The binder covers a patch of a DUF4189 domain-containing protein made of short stretches of strand and neighboring loops, where aromatic and aliphatic side chains mingle with charged ones. All structures here are computed rather than measured, and each change in binding reflects how a prediction rates the variant's interface.

Target: MASPAARLLATTAALSLLASGSPARAEPAGPNLAAGYATCYGGAKRSYFDTGAWGGEAGTYRTSTRCRDINVRNASEFGTEACVVFVDRTDACNYLTYLPANSGFVTVATNVRDGVSFRIRFSNLRYEYEPLEAYHAF

Starting nanobody: EVQLVESGGGLVQPGGSLRLSCTASGMISSFYLMGWYRQAPGNQRELAATIMSRGGPKYADSVKGRFTISRDKNTVYLQMNSLKPEDTAVYYCHLKQVDRRGRIVEYWGQGTQVTVSS

This is the structural model for those sequences.
């Protein structure tokens, strides 16, 4: 009667051999970074432009500590371009960013201070036939 | 500023084929929609097919499977197969793009006649 207790062994890779060459502690996922991601996308605001409505500007929104950047998710069945209009300073686009159909979140402005008022302007070229739906994390 | 030049219309028998082309010139953005609308006498202008500079085509139900829209740079083509008398219309090239202020602007060609008659 052999009961082989052959349940051995966690093999231990000596991570210390690799890690000895790791000079920079990657900025640990700090509470502020993790908190930003945890609340940033979860607090996204929806915009919806029904078929036939020309509209192409969502907002006005105001940046907060929830996100470091302004991010947009295109939930539409067609691709579009979007830009940020910082409404207290100008009516011009910052720059155009392409959002594929049914995209994930794409950063459309970086390094934006908290408390800045803005709108998202879309190139809504199919407004006669298809609704435009998007989610905005800021 | 933007001009659209169509070609390829004509007279054809039922079951025949035609290929329309339209070239856009002037200040064309990298993101636009081009396509074809058609208007038969006594009717409103209606969509036939469109294509985006980034993205796929859209067809009216009445032409799906018979018409194919394609694009090469600023030129759009409409391959029309299995033509029916009901396809008789003036076909207009159409372009939409966004101007520097973020407004949608539209441009139309002069139209090219397609006649399907036995």
């Amino acid at each position: 009667m052999a009961s082989p207790a052959a349940r051995l062994l966690a093999t231990t890779a000596a991570l210390s051999l690799l890690a000895s060459g790791s000079p920079a502690r990657a900025e640990p996922a700090g509470p502020n970074l993790a908190a930003g991601y945890a609340t940033c996308y979860g607090g996204a605001k929806r915009s919806y432009f029904d078929t036939g409505a020309w509209g192409g500007e969502a907002g006005t929104y105001r940046t907060s500590t929830r996100c470091r950047d302004i991010n947009v998710r295109n939930a539409s069945e067609f691709g579009t371009e979007a830009c940020v209009v910082f409404v207290d300073r100008t009516d011009a686009c910052n720059y155009l960013t392409y959002l594929p159909a049914n995209s994930g979140f794409v950063t459309v402005a970086t390094n934006v201070r908290d408390g800045v008022s803005f709108r998202i302007r879309f190139s809504n070229l199919r407004y006669e036939y298809e609704p435009l739906e998007a989610y905005h994390a800021f | 500023e933007v001009q659209l030049v169509e070609s390829g219309g004509g007279l054809v028998q039922p079951g025949g084929s035609l290929r329309l082309s339209c070239t856009a010139s002037g200040m064309i953005s990298s993101f636009y929609l081009m396509g074809w609308y058609r208007q038969a006498p006594g009717n409103q202008r209606e969509l036939a097919a469109t294509i985006m500079s980034r993205g796929g085509p859209k067809y009216a139900d009445s032409v799906k499977g018979r018409f194919t829209i394609s694009r090469d740079k600023n030129t759009v083509y409409l391959q029309m197969n299995s033509l029916k008398p009901e396809d008789t219309a003036v076909y207009y090239c159409h372009l939409k793009q966004v101007d520097r202020r973020g407004r949608i602007v539209e441009y139309w060609g002069q139209g090219t006649q397609v006649t399907v008659s036995s």

Numbering is sequential along each chain. Every step makes substitutions in the running best, initially this nanobody, and is compared with it.

## Step 1: G56L and K58R

In the binder's CDR2, G56 hydrogen-bonds through its backbone to target R126, while K58 lies against target R126 and Y129. G56L with K58R is strongly disfavored by the calculation, leaving no reliable pose. The added bulk may crowd this loop.

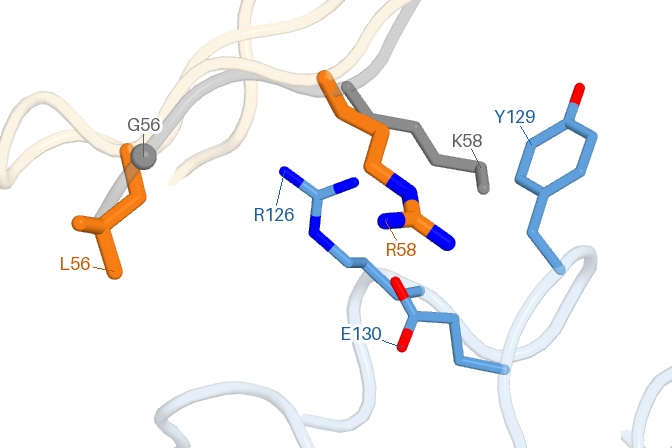
K58R and G56L overlaid on the earlier pose, with old side chains gray, new ones orange, and target R126, Y129 and E130 blue. These views use one predicted model apiece and draw its polar contacts as dashes; some don't hold up in repeat predictions, and the text doesn't count them.

## Step 2: Y32F and R54N

Binder Y32, in CDR1, grazes target L125, and R54, in CDR2, rests on target Y98. The calculation strongly disfavors the pair, and placement becomes uncertain. Asparagine may be too short to preserve the Y98 contact.

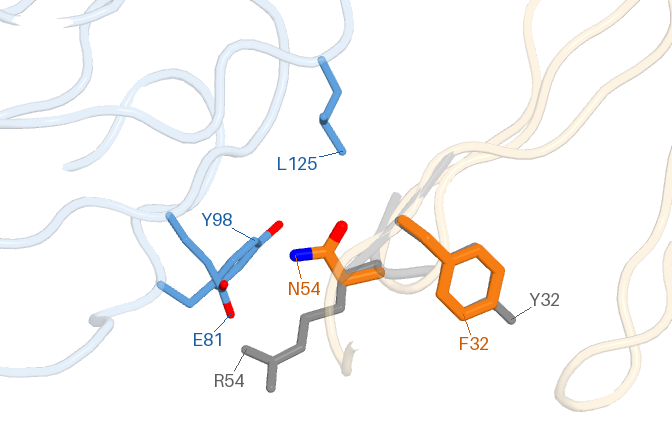
R54N and Y32F overlaid on the earlier pose near target E81, Y98 and L125.

## Step 3: F31Y and I104W

Binder F31, in CDR1, nestles among target G79, T80, E81, Y98, S123 and L125. I104, in CDR3, meets target W54, N124, L125 and Y127. The variant is heavily disfavored and cannot be placed with confidence. Either enlarged side chain could overfill its site.

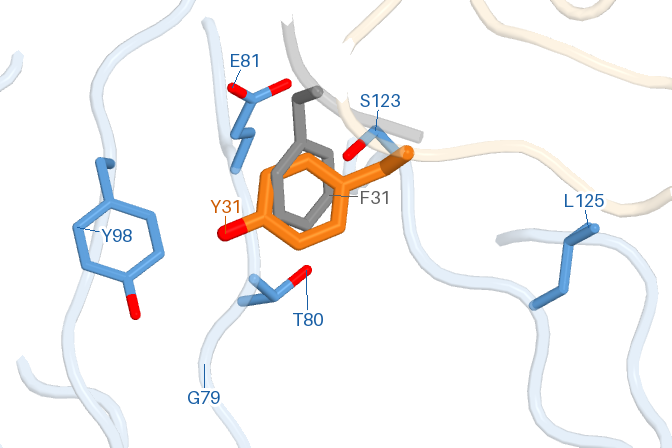
F31Y among target G79, T80, E81, Y98, S123 and L125.

## Step 4: G56S, P57F and G102K

Beside the G56 backbone bond, binder P57 brushes target R126, and in CDR3, G102 brushes target R121. Together the substitutions are sharply disfavored, with no dependable pose. Replacing glycines and proline may reshape the loops, and lysine could repel R121.

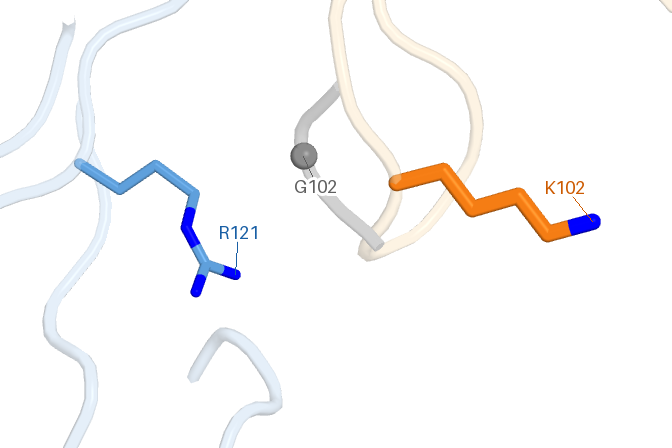
G102K overlaid on the earlier pose beside target R121.

## Step 5: F31N, Y32G and K96A

Both CDR1 aromatics change along with CDR3's K96, which lies against target L125, hydrogen-bonds to its backbone and forms a salt bridge with target E128. The calculation strongly disfavors this set and finds no convincing arrangement. The smaller residues probably surrender both packing and charge pairing.

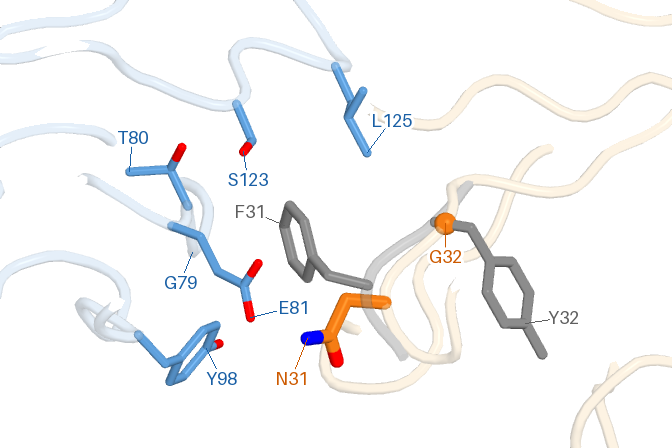
F31N and Y32G overlaid on the earlier pose near target E81, Y98, S123 and L125.

## Step 6: Y32Q and I51L

Binder Y32 and CDR2's I51 make only glancing contact with target L125 and R126, respectively. The pair is strongly disfavored, and no trustworthy pose emerges. Such faint contacts do not explain the result.

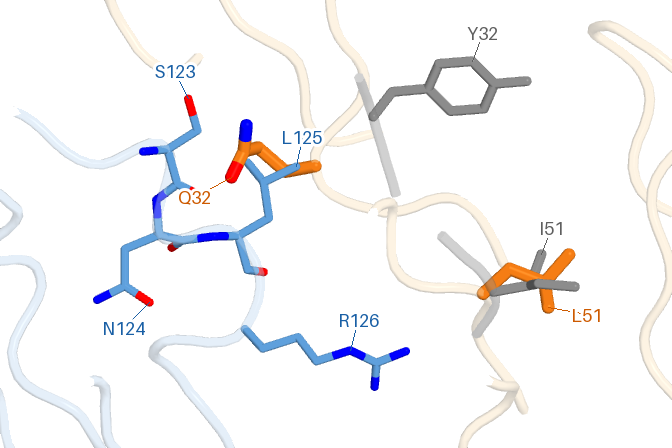
Y32Q and I51L overlaid on the earlier pose near target S123, N124, L125 and R126.

## Step 7: T50D, R54K and K58F

In CDR2, T50 hydrogen-bonds to target R126, R54 leans on target Y98, and K58 meets target R126 and Y129. This trio is favored by the calculation and becomes the running best.

D50 now forms a salt bridge with R126, and F58 covers target Y129 and E130. K54 stays on Y98, adding a backbone hydrogen bond to it and a salt bridge with target E81. Binder M52 trades target L125 for F78. Better charge matching and aromatic packing are plausible reasons, though the contributions cannot be separated.

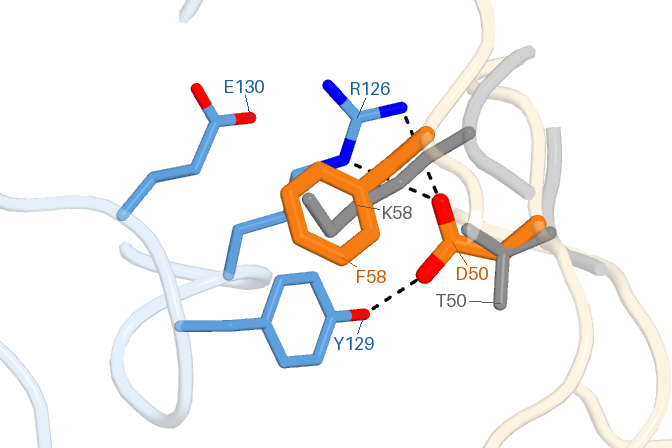
K58F and T50D with target R126, Y129 and E130.

## Step 8: S30L and D50Y

Binder S30, in CDR1, just reaches target E81, while D50 pairs with target R126. The calculation heavily disfavors their replacement, and the pose is unresolved. Tyrosine cannot keep the salt bridge, a likely cost.

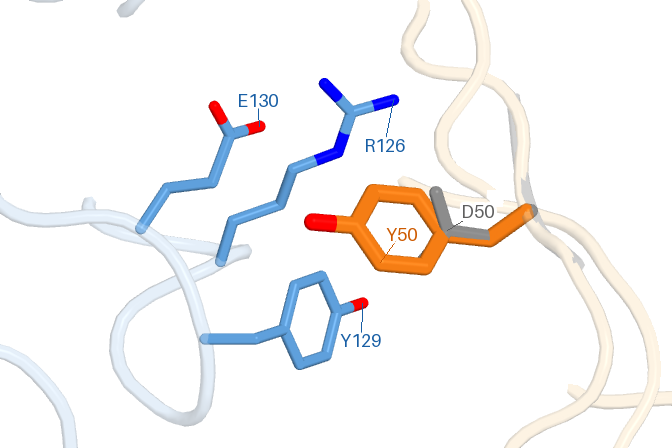
D50Y overlaid on the earlier pose near target R126, Y129 and E130.

## Step 9: F31M and I51R

Binder F31 sits against target T80, E81, Y98, S123 and L125, whereas I51 skims target R126. This variant is disfavored by the calculation. M31 retains the first three partners but loses S123 and L125, and R51 remains peripheral. Binder S30 gains a hydrogen bond to E81, but M52 leaves target F78 and F58 leaves target E130. Methionine seems to fill the site less completely than the ring.

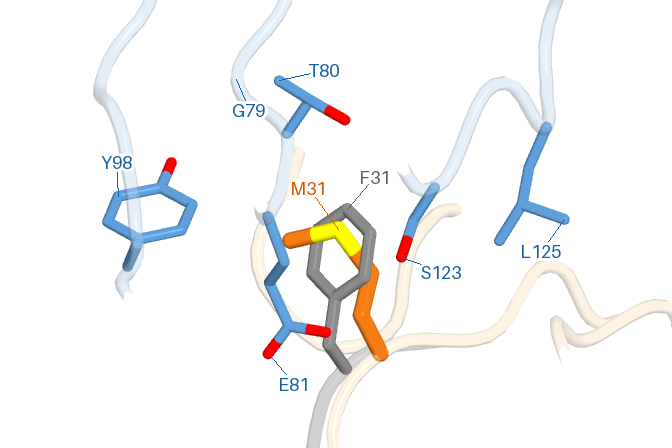
F31M among target G79, T80, E81, Y98, S123 and L125.

## Step 10: K96L and R101P

In CDR3, K96 holds target L125 and E128, and R101 forms a salt bridge with target D91. The combination is strongly disfavored. The binder shifts, with L96 only grazing L125 and P101 meeting target C93, while its M52, F58 and V98 each lose a contact. Removing two salt bridges probably loosens the loop's hold.

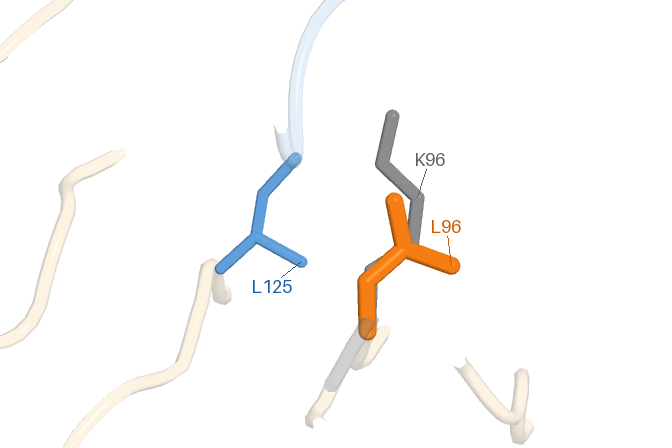
K96L near target L125, with the old binder overlaid on the new pose.

## Step 11: F58L and V98R

Binder F58 covers target Y129 and E130, and CDR3's V98 touches target S123 and L125. The calculation disfavors this pair by a wide margin. In a shifted pose, L58 meets target R126, while R98 pairs with target E81, contacts target L96 and hydrogen-bonds to S123. Binder F31, L47 and M52 lose target S123, Y129 and F78, respectively. The new polar bonds apparently fail to repay the lost packing.

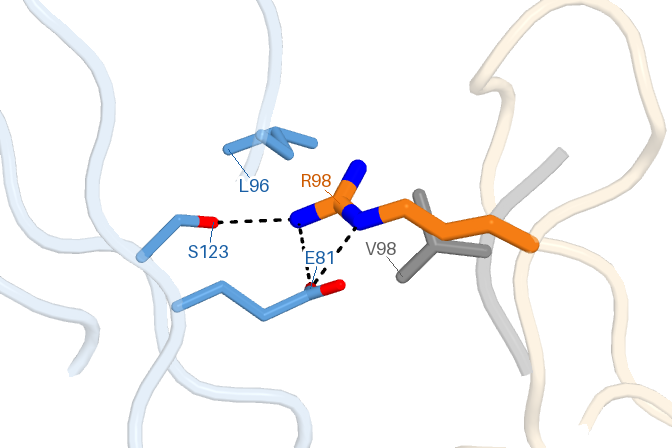
V98R near target E81, L96 and S123, with the old binder overlaid on the new pose.

## Step 12: M52L and G102W

CDR2's M52 lies against target F78 and R126, while binder G102 scarcely reaches target W54 and R121. The calculation favors the pair, which is carried forward. L52 keeps the same partners, and W102 settles against target C93 and R121. The broad indole ring plausibly covers surface that glycine left open, although leucine may also contribute.

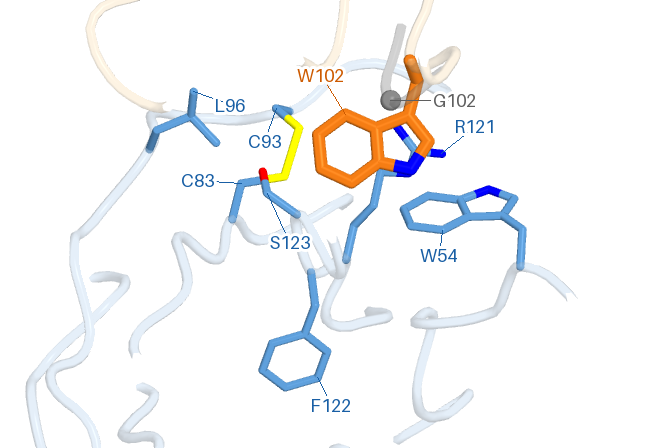
G102W with nearby target residues including W54, C93, R121 and F122.

## Step 13: F31I, D50K and V98L

Binder F31 occupies its site by target Y98, V98 touches target S123, and D50 pairs with target R126 while hydrogen-bonding to target Y129. The set is strongly disfavored, without a credible pose. Lysine would face a like charge in R126, and both hydrophobic replacements could disturb the fit.

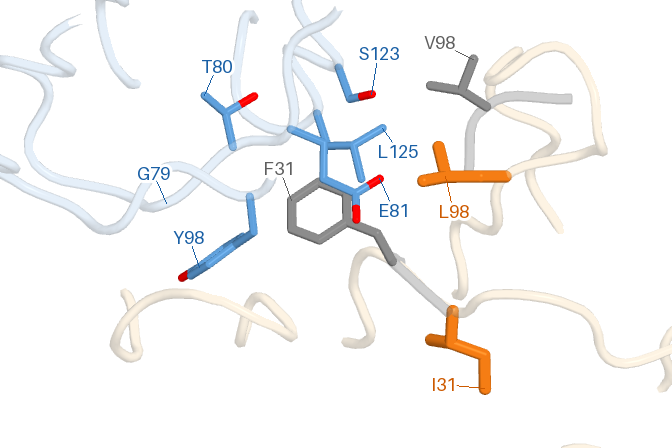
F31I and V98L overlaid on the earlier pose near target E81, Y98, S123 and L125.

## Step 14: G56D and Q97Y

Binder G56 makes its backbone bond to target R126, and CDR3's Q97 lightly touches target L125. Favored by the calculation, this variant becomes the running best.

D56 preserves that bond and adds one to the backbone of target G79, while Y97 stays marginal. Binder L52 and V98 gain contact with L125, though K54 loses its bonds to target E81 and Y98. The extra hydrogen bond and closer packing around L125 may outweigh those losses.

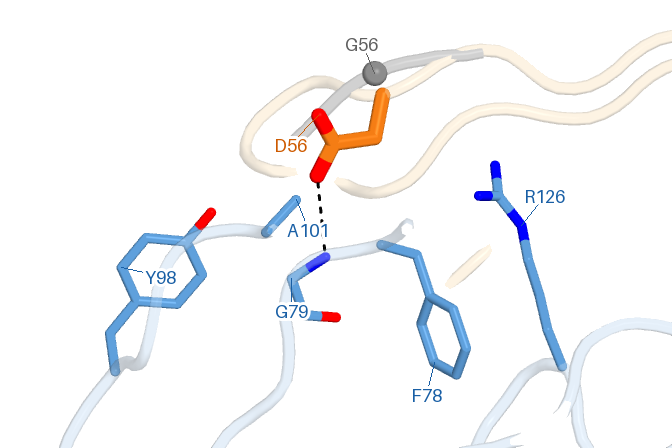
G56D with target F78, G79, Y98, A101 and R126.

## Step 15: F31I and D50R

Binder F31 still spans the site between target Y98 and L125, and D50 binds target R126 and Y129. These substitutions are heavily disfavored, leaving the placement uncertain. As in step 13, likely repulsion from R126 is confounded with loss of the aromatic ring.

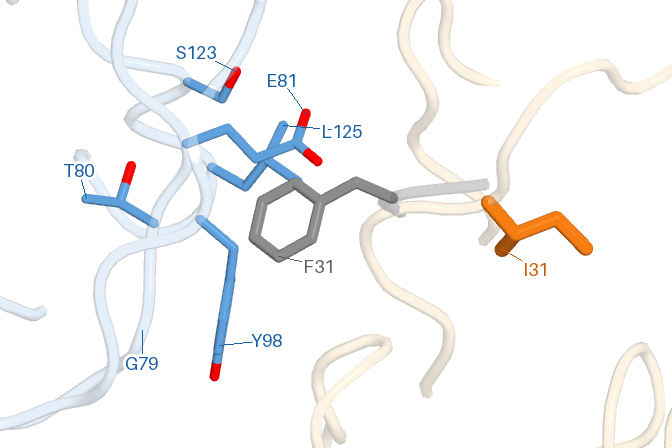
F31I overlaid on the earlier pose near target E81, Y98, S123 and L125.

## Step 16: Y32R and K96R

Binder Y32 borders target L125, while K96 engages both L125 and target E128. The calculation is essentially indifferent, so the running best stands. R32 remains peripheral, and R96 reproduces lysine's packing, hydrogen bond and salt bridge, suggesting that either long cation serves. Binder D56 gains target F78, while L52 loses target G79 and V98 loses L125.

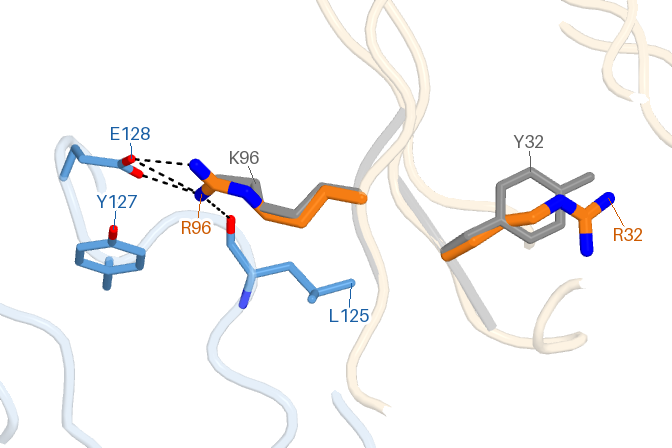
K96R and Y32R with target L125, Y127 and E128.

## Step 17: D50Y, K54V and D56T

In CDR2, D50 binds target R126 and Y129, K54 rests on target Y98, and D56 links target G79 and R126. The calculation strongly disfavors the trio and yields no reliable pose. Removing both carboxylates probably weakens the polar network around R126, and valine may fall short of Y98.

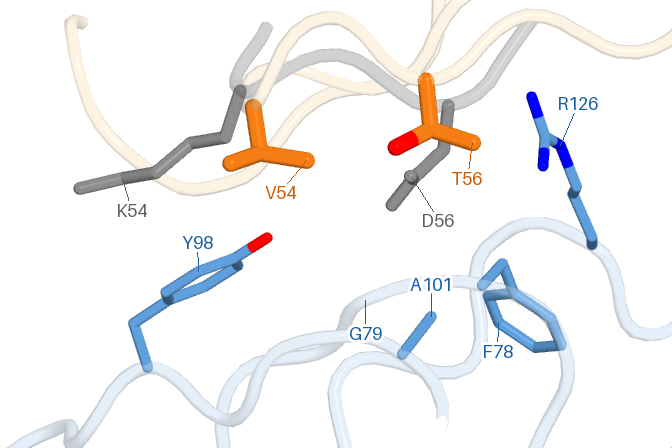
K54V and D56T overlaid on the earlier pose near target F78, G79, Y98 and R126.

## The resulting design

The overall best comes from step 14 and carries T50D, M52L, R54K, G56D, K58F, Q97Y and G102W. The calculation favors it far above the start and models its interface with confidence.

Final sequence: EVQLVESGGGLVQPGGSLRLSCTASGMISSFYLMGWYRQAPGNQRELAADILSKGDPFYADSVKGRFTISRDKNTVYLQMNSLKPEDTAVYYCHLKYVDRRWRIVEYWGQGTQVTVSS

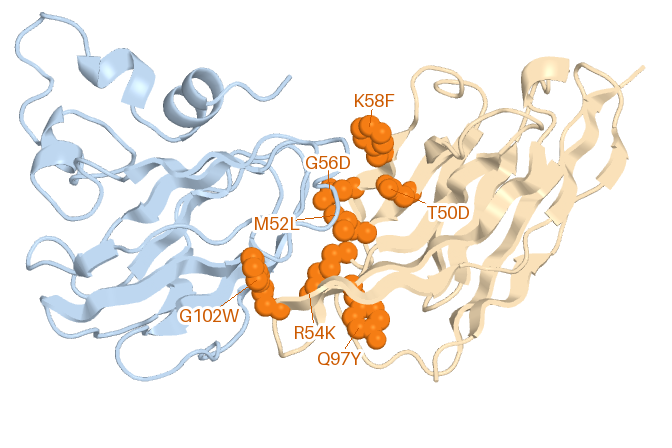
The final complex, with the target pale blue, the binder pale orange and side chains that differ from the start as orange spheres.

Because substitutions always come in groups, preferences at individual positions remain inferences. The predictions favor a binder that surrounds target L125 and R126. Binder F31, L33, L52 and V98 supply hydrophobic packing on L125, D50 counters the charge of R126, and D56 bridges R126 and the backbone of target G79. A lysine or arginine at binder position 96 suits the L125 backbone and target E128, and another at position 54 rests on target Y98.

Around this center, the predictions favor nonpolar cover. Binder F58 and framework L47 meet target Y129, and I104 meets target W54 and Y127. In the final model, binder W102 spreads across target W54 through E57 and R121 and hydrogen-bonds to the backbone of target F122.

The predictions argue against replacing binder F31, putting a cation or tyrosine at position 50, removing the positive charge at 96, or enlarging V98 or I104, since every variant with such a change is disfavored.